The binder covers a long stretch of its target, a DUF721 domain-containing protein from Gammaproteobacteria. The surface runs along short helices near the N-terminus, dotted with leucine, isoleucine and aromatic side chains, and onto neighboring strands that carry arginines. All structures and binding effects described here are inferred by computation, not observed in experiments.

The target sequence: MPSPKPKNIDNLSVNAEGSLKYIFDNLSKIRQLDHIVKEKLHTNLGQHCRVINFRDNIIVIAAESSSWATRLKFESSELLSNLRSDGFPSLVSIKIVVSETSNNSKT

The starting design, a 93-residue minibinder with three helices: SSIEEEREEFYEMLRERREKMEALREELIERIEEAEEEGDPDAEKLKELLEKVETLIKDLEALRQYVEENKDDPDFPEILKNVQEDFLDRLQQ

Computed backbone of the complex, before any changes:
């Protein structure tokens, strides 16, 4: 049996407002930021960091170890300034987390 | 295996939403036909809603495909967490 017809258009509109474009836009922005961050950081450091989230104008960067996180913290003020100048003027901060990659090939 | 269970739970959420939207799509098509026969000016608003529903159906499938394509990425737990949080935040609005 089909469901009862919706009772009004406004109720239908609320149900349809679930477009997921914002999720894909955010995923694309995360990848864009990862690329730009790797360009702005010294090459050795950038290879051991990755942008993993972007919410509320806060960039979350995972470093492969606490040593790499400490190095990234040292450069984070300059990185934030560079990112603000290069298309992200509303950035609030950079949050750094340690997230060890489970890859066998770590050095 | 815990991450595999989380992934499958997310797929079930996407499927349930897609099935609801497929049903709404069928209902909107019927309502649009009725509105056009009656000369009801709401027909245009219903067509706009149908377009949004069809976009959401496409987006749900695309999101499932994106998650599946990235399931072997070393960062997959964080990828899944990010898209799950965004998806759930949207539903609560």
């Amino acid at each position: 049996m089909p469901s009862p017809k919706p009772k009004n258009i406004d109720n239908l509109s609320v149900n349809a407002e679930g477009s997921l474009k914002y999720i894909f836009d955010n995923l694309s922005k995360i990848r864009q930021l990862d690329h730009i961050v790797k360009e702005k950081l010294h090459t050795n450091l950038g290879q051991h960091c990755r942008v993993i989230n972007f919410r509320d104008n806060i960039i979350v960067i995972a470093a492969e170890s606490s040593s790499w996180a400490t190095r990234l913290k040292f450069e984070s003020s300059e990185l934030l300034s560079n990112l603000r100048s290069d298309g992200f003027p509303s950035l609030v901060s950079i949050k750094i987390v340690v997230s060890e990659t489970s890859n066998n090939s770590k050095t | 295996s815990s991450i595999e269970e989380e992934r499958e739970e997310f797929y079930e959420m996407l499927r349930e939403r897609r099935e609801k939207m497929e049903a709404l799509r069928e209902e909107l098509i019927e309502r649009i036909e009725e509105a056009e026969e009656e000369g009801d000016p709401d027909a245009e608003k219903l067509k706009e809603l149908l377009e949004k529903v069809e976009t959401l159906i496409k987006d749900l499938e695309a999101l499932r495909q994106y998650v599946e394509e990235n399931k072997d990425d070393p960062d997959f737990p964080e990828i899944l967490k990010n898209v799950q949080e965004d998806f759930l935040d949207r539903l609560q609005q």

Mutations are always in the binder. Each candidate is built on and compared with the template, the best design so far.

The first candidate, L63M, ranks lower. The binder's Leu63, in helix 2, rests against the target's Leu20, Ile23 and Phe24, and with methionine no reliable pose emerges. This greasy cluster may suit a compact, branched side chain better than a long, flexible one.

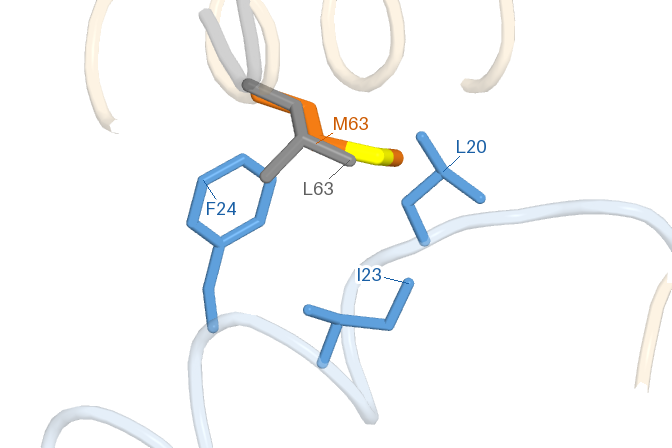
L63M, overlaid on the template's pose, beside target Leu20, Ile23 and Phe24, with the old side chain gray, the new one orange and target residues blue. Dashes in these pictures mark polar contacts in a single prediction; the text goes by what most predictions agree on, which may be fewer bonds.

E34A is disfavored by the calculation. The binder's Glu34, in helix 1, has no stable contact with the target, yet alanine leaves the pose uncertain. The contacts do not explain why.

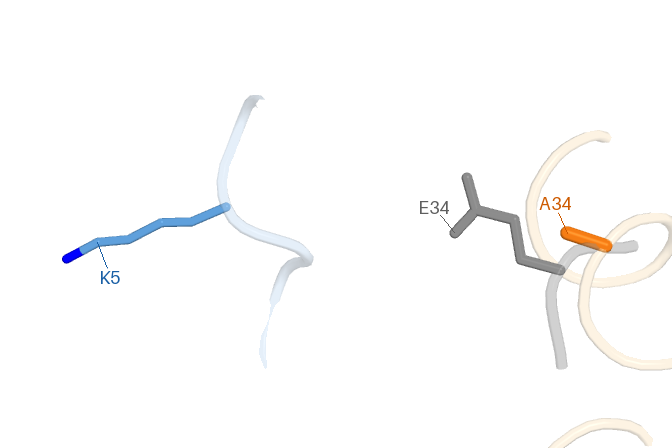
E34A with target Lys5.

With D59S, predicted binding is reduced. Asp59 in binder helix 2 hydrogen-bonds to the backbone of target Leu20 and touches both Leu20 and Phe24. The serine variant has no dependable pose, perhaps because an aspartate fits this spot more closely.

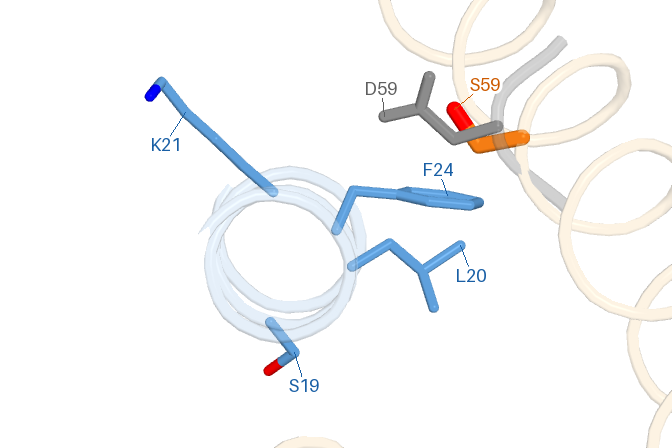
D59S with target Ser19, Leu20, Lys21 and Phe24.

L24I and E78Y together rank about level with the template, which stays. The new isoleucine in helix 1 meets target Leu12 as leucine did, and the tyrosine in helix 3 takes over glutamate's contact with target Ile52. Elsewhere, binder Asp86 loses its backbone hydrogen bond to target Tyr22.

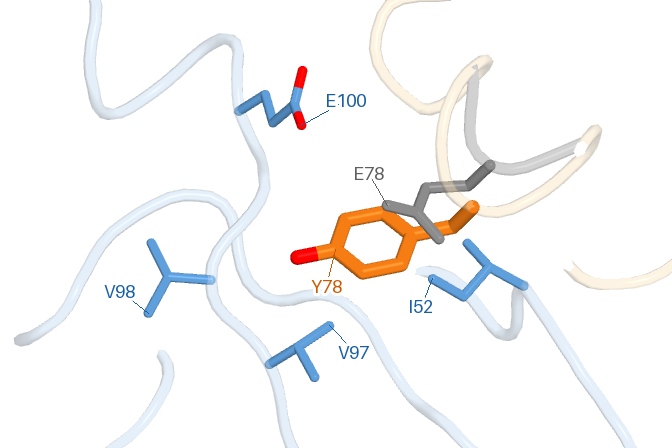
E78Y with target Ile52, Val97, Val98 and Glu100.

The pair L63N and Y66F comes out behind in the prediction, without a trustworthy pose. Asparagine puts a polar group where leucine met the target's hydrophobic cluster, while phenylalanine removes the hydroxyl from binder Tyr66, which lies against target Leu27. Given L63M, losing the leucine is the likelier cause, though the two effects cannot be separated.

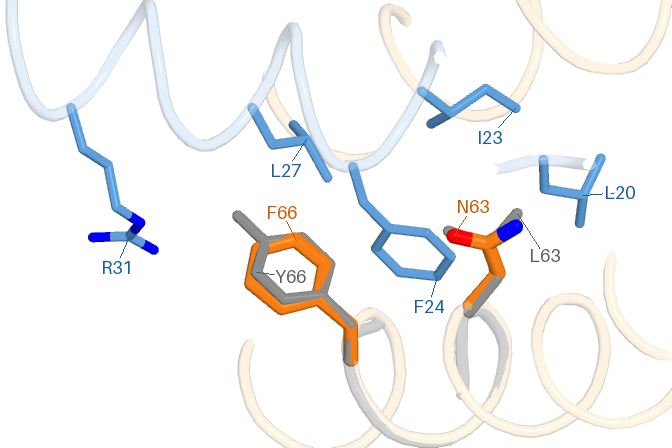
L63N and Y66F, overlaid on the template's pose, with target Leu20, Ile23, Phe24, Leu27 and Arg31.

A62F is inferior by the score. The small Ala62 in binder helix 2 sits against target Phe24, and a phenyl ring may simply lack room there. The variant finds no convincing placement.

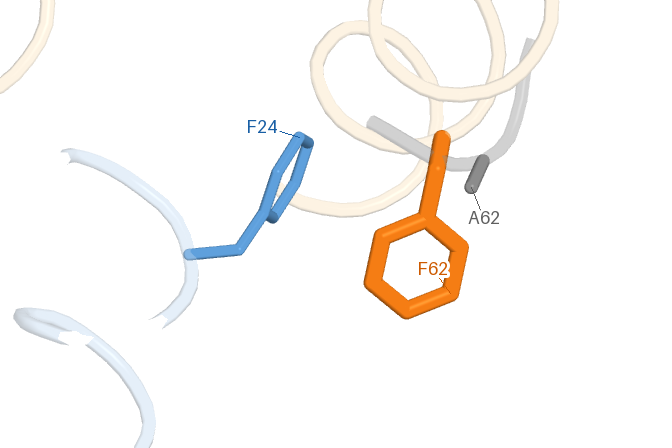
A62F with target Phe24.

Combining K52Y with Y66E lowers the ranking and leaves the pose unresolved. In helix 2, the pair removes the salt bridge from binder Lys52 to target Glu17 and swaps the ring beside target Leu27 for a charge. Either change could be responsible.

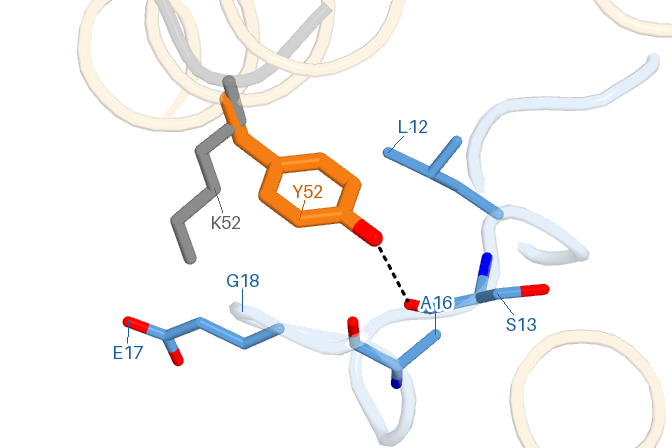
K52Y with target Leu12, Ser13, Ala16, Glu17 and Gly18.

D86Y is disfavored by the calculation. Asp86 in binder helix 3 touches target Tyr22 and Ile23, hydrogen-bonds to Tyr22 through the backbone, and forms a salt bridge with Arg55. Tyrosine is bulkier and uncharged, which may be why no firm pose is found.

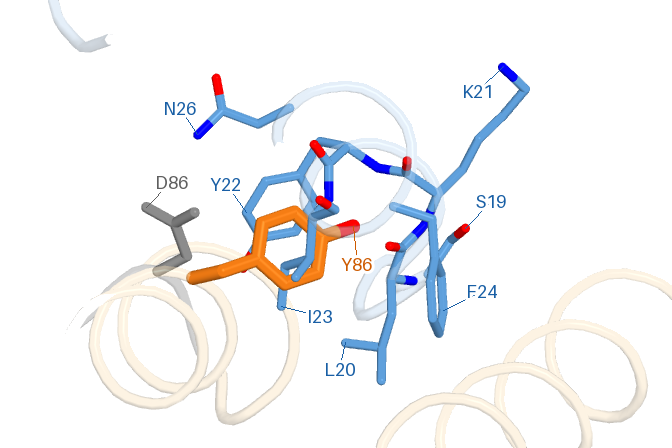
D86Y, overlaid on the template's pose, with target residues Ser19 through Phe24 and Asn26.

K20E leaves predicted binding essentially unchanged and is not kept. Neither lysine nor glutamate at this helix 1 position makes lasting contact with the target, so the charge reversal seems to matter little.

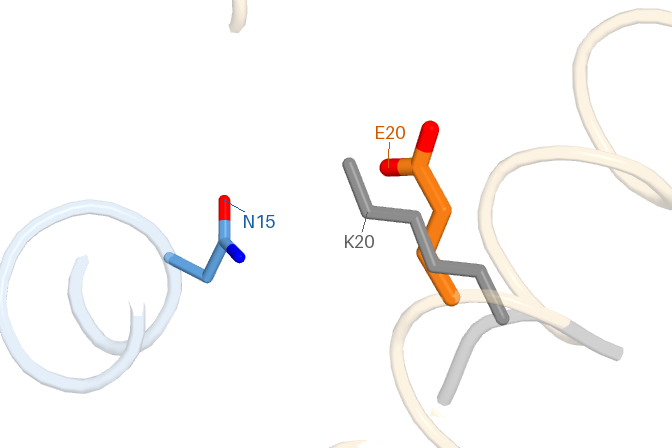
K20E with target Asn15.

L49I comes out ahead in the prediction and becomes the template. In helix 2, leucine touched target Leu12 and Ser13, whereas isoleucine touches only Ser13. Binder Arg31 gains a contact with target Pro6, and binder Asp42 loses one with Ile9. Branching closer to the backbone may shift how the helices sit, but the contacts offer no clear explanation.

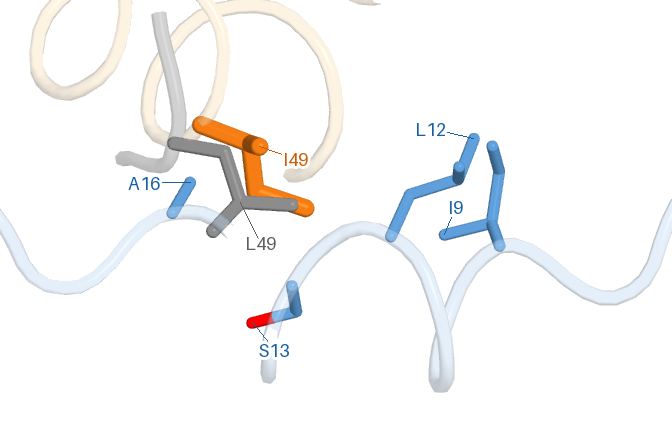
L49I with target Ile9, Leu12, Ser13 and Ala16.

N82D ranks far lower. Asn82 in binder helix 3 lies against target Asn53, and aspartate yields no reliable pose. The two side chains have nearly the same shape, so the added charge or the loss of a hydrogen-bond donor is the probable cause.

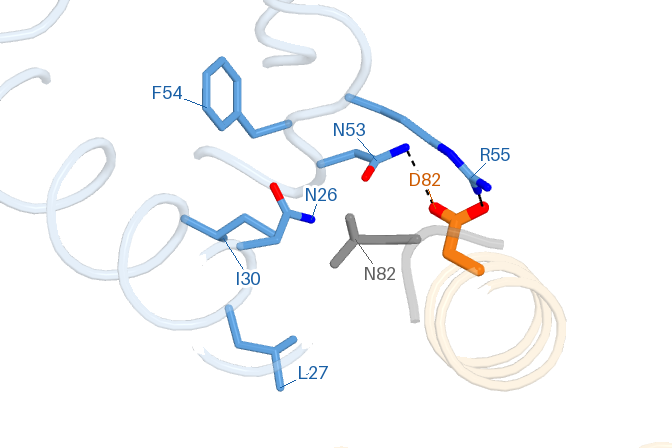
N82D with target Asn26, Leu27, Ile30, Asn53, Phe54 and Arg55.

With D59K and D89E, predicted binding is sharply reduced and the pose is uncertain. Lysine replaces the aspartate that bonded to target Leu20's backbone, and glutamate lengthens the helix 3 side chain that paired with target Arg55. D59S makes position 59 a suspect, but this candidate does not isolate it.

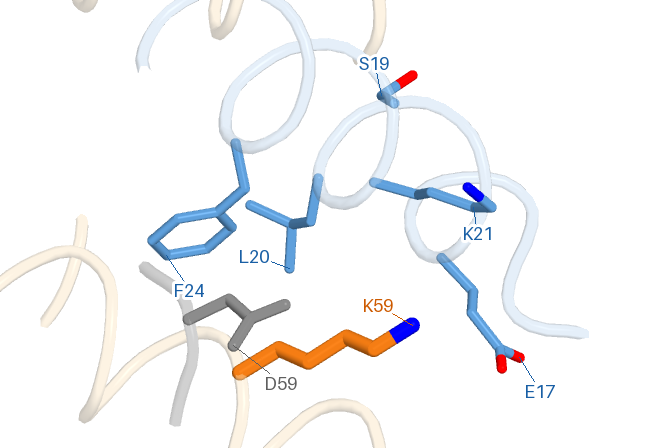
D59K with target Glu17, Ser19, Leu20, Lys21 and Phe24.

E85V plus D86E is inferior by the score. In this template, both original helix 3 residues form salt bridges with target Arg55. Valine only grazes that arginine, and the new Glu86 keeps the contact with target Ile23 but loses the salt bridge and the hydrogen bonds to Tyr22 and Asn26. Binder Asp59 also loses its bond to target Leu20. New contacts from binder Arg17, Leu24 and Asp42 apparently do not compensate.

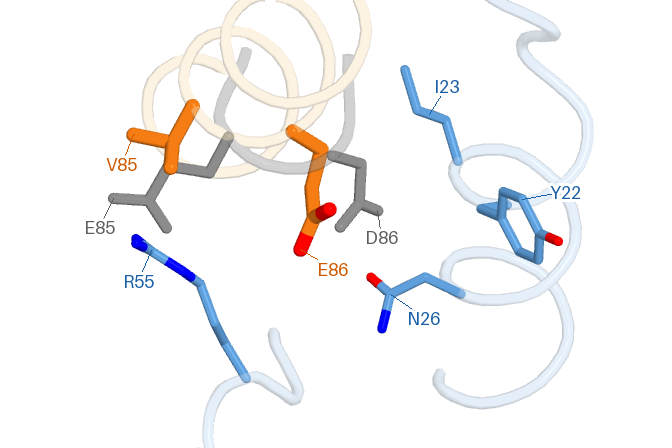
D86E and E85V with target Tyr22, Ile23, Asn26 and Arg55.

Y66R with K81E falls far behind in the prediction, with no dependable pose. Glutamate should relieve the repulsion between binder Lys81, in helix 3, and target Lys95, but arginine puts a charge against target Leu27. Losing the tyrosine may outweigh any relief, although neither mutation is tested alone.

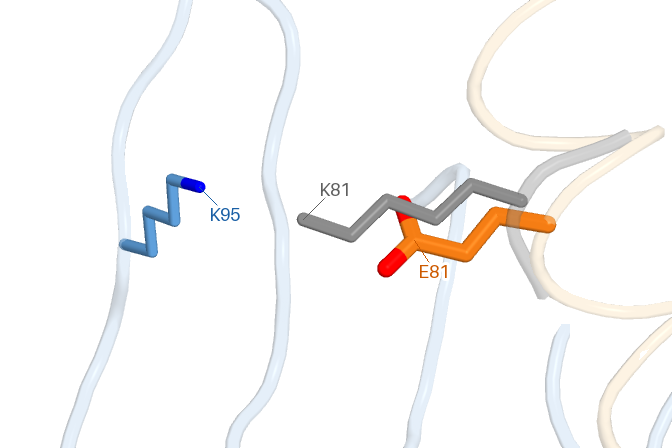
K81E, overlaid on the template's pose, with target Lys95.

K52M ranks lower and leaves the binder's placement in doubt. In this template, binder Lys52 only brushes target Ala16, so its contacts hardly account for the result.

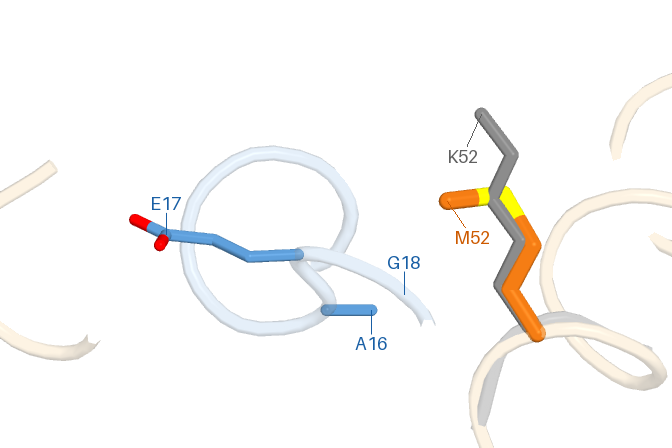
K52M, overlaid on the template's pose, with target Ala16, Glu17 and Gly18.

D75Y with R90Q is strongly favored by the calculation, and both enter the template. Asp75, in the binder loop before helix 3, formed a salt bridge with target Arg50, hydrogen-bonded to Ser99 and touched Ile52. Tyrosine gives up the polar bonds and lies against all of these residues, as well as target Ala62. In helix 3, Arg90 touched target Tyr22 and bonded to the backbone of Glu17, while glutamine rests on Ile23 instead.

Elsewhere, binder Arg17 picks up a bond to target Glu17's backbone, and binder Leu24 reaches target Asn15 and Ala16. Binder Arg31 leaves target Pro6, and binder Asp59 loses its hydrogen bond. A broad ring plausibly suits the strand surface, but the gain belongs to the pair.

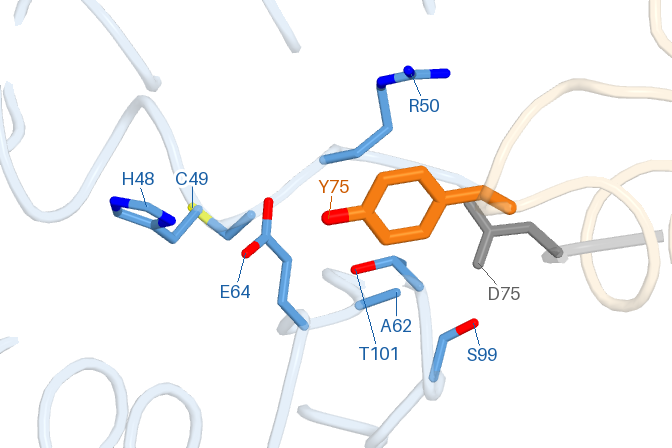
D75Y with target His48, Cys49, Arg50, Ala62, Glu64, Ser99 and Thr101.

E85Y scores about the same, so the template stays. Binder Glu85 now has no persistent target contact, and although tyrosine reaches target Arg55, the extra contact brings no evident benefit.

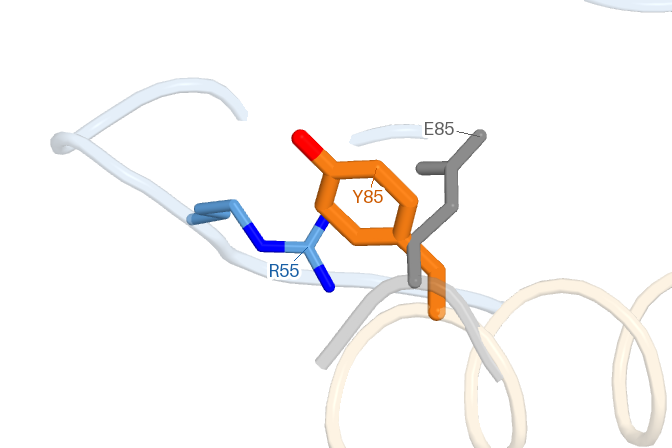
E85Y with target Arg55.

L56W improves predicted binding and is carried forward. In this template, the helix 2 leucine touches only target Leu20. Tryptophan spreads across the target's Gly18, Ser19 and Leu20 and hydrogen-bonds to the backbone at Ala16 and Gly18. Its flat ring and NH donor seem well matched to a loop with exposed backbone. Binder Leu28 also gains a contact with target Leu12, while binder Val53 loses one with Ala16.

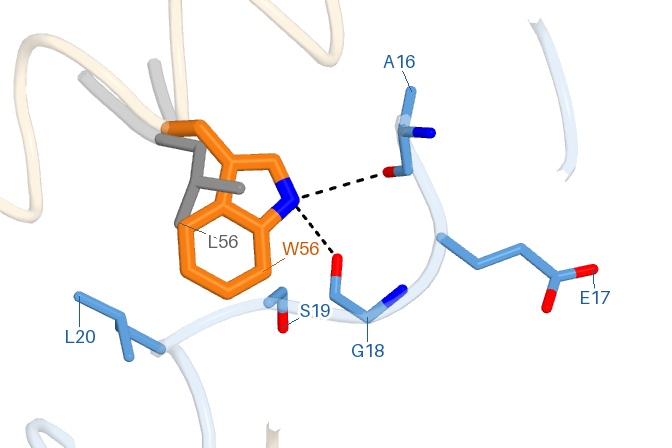
L56W with target Ala16, Glu17, Gly18, Ser19 and Leu20.

The best design overall carries L49I, L56W, D75Y and R90Q. It ranks far above the starting design, and its interface is predicted with confidence.

Its sequence: SSIEEEREEFYEMLRERREKMEALREELIERIEEAEEEGDPDAEKLKEILEKVETWIKDLEALRQYVEENKDDPYFPEILKNVQEDFLDQLQQ

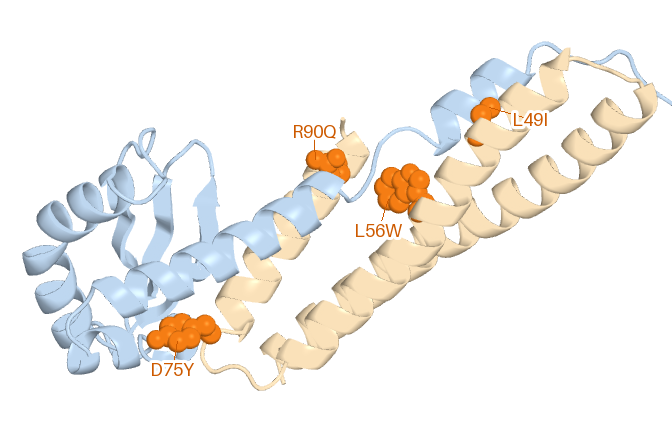
The final complex, with the target pale blue, the binder pale orange and side chains that differ from the start as orange spheres.

The predictions favor a binder that covers the target's Leu20, Ile23, Phe24 and Leu27 with closely fitted, largely hydrophobic side chains. On the binder, that means leucine at 63, a small alanine at 62 and tyrosine at 66, with tryptophan at 56 reaching the adjacent loop. Isoleucine at 49 is preferred beside the target's N-terminal helix. Tyrosine at 75, over target Arg50 and Ile52, is favored in combination with glutamine at 90.

Among the binder's polar residues, the calculations favor keeping a neutral Asn82 beside target Asn53 and the short, acidic Asp86 facing Arg55. Asp59 and Lys52 also fare better than their replacements, even though their original polar bonds are absent from the final model. The changes to avoid are bulk at 62 or 86, negative charge at 82 and, judging from paired mutations only, a polar side chain at 63 or a charged one at 66.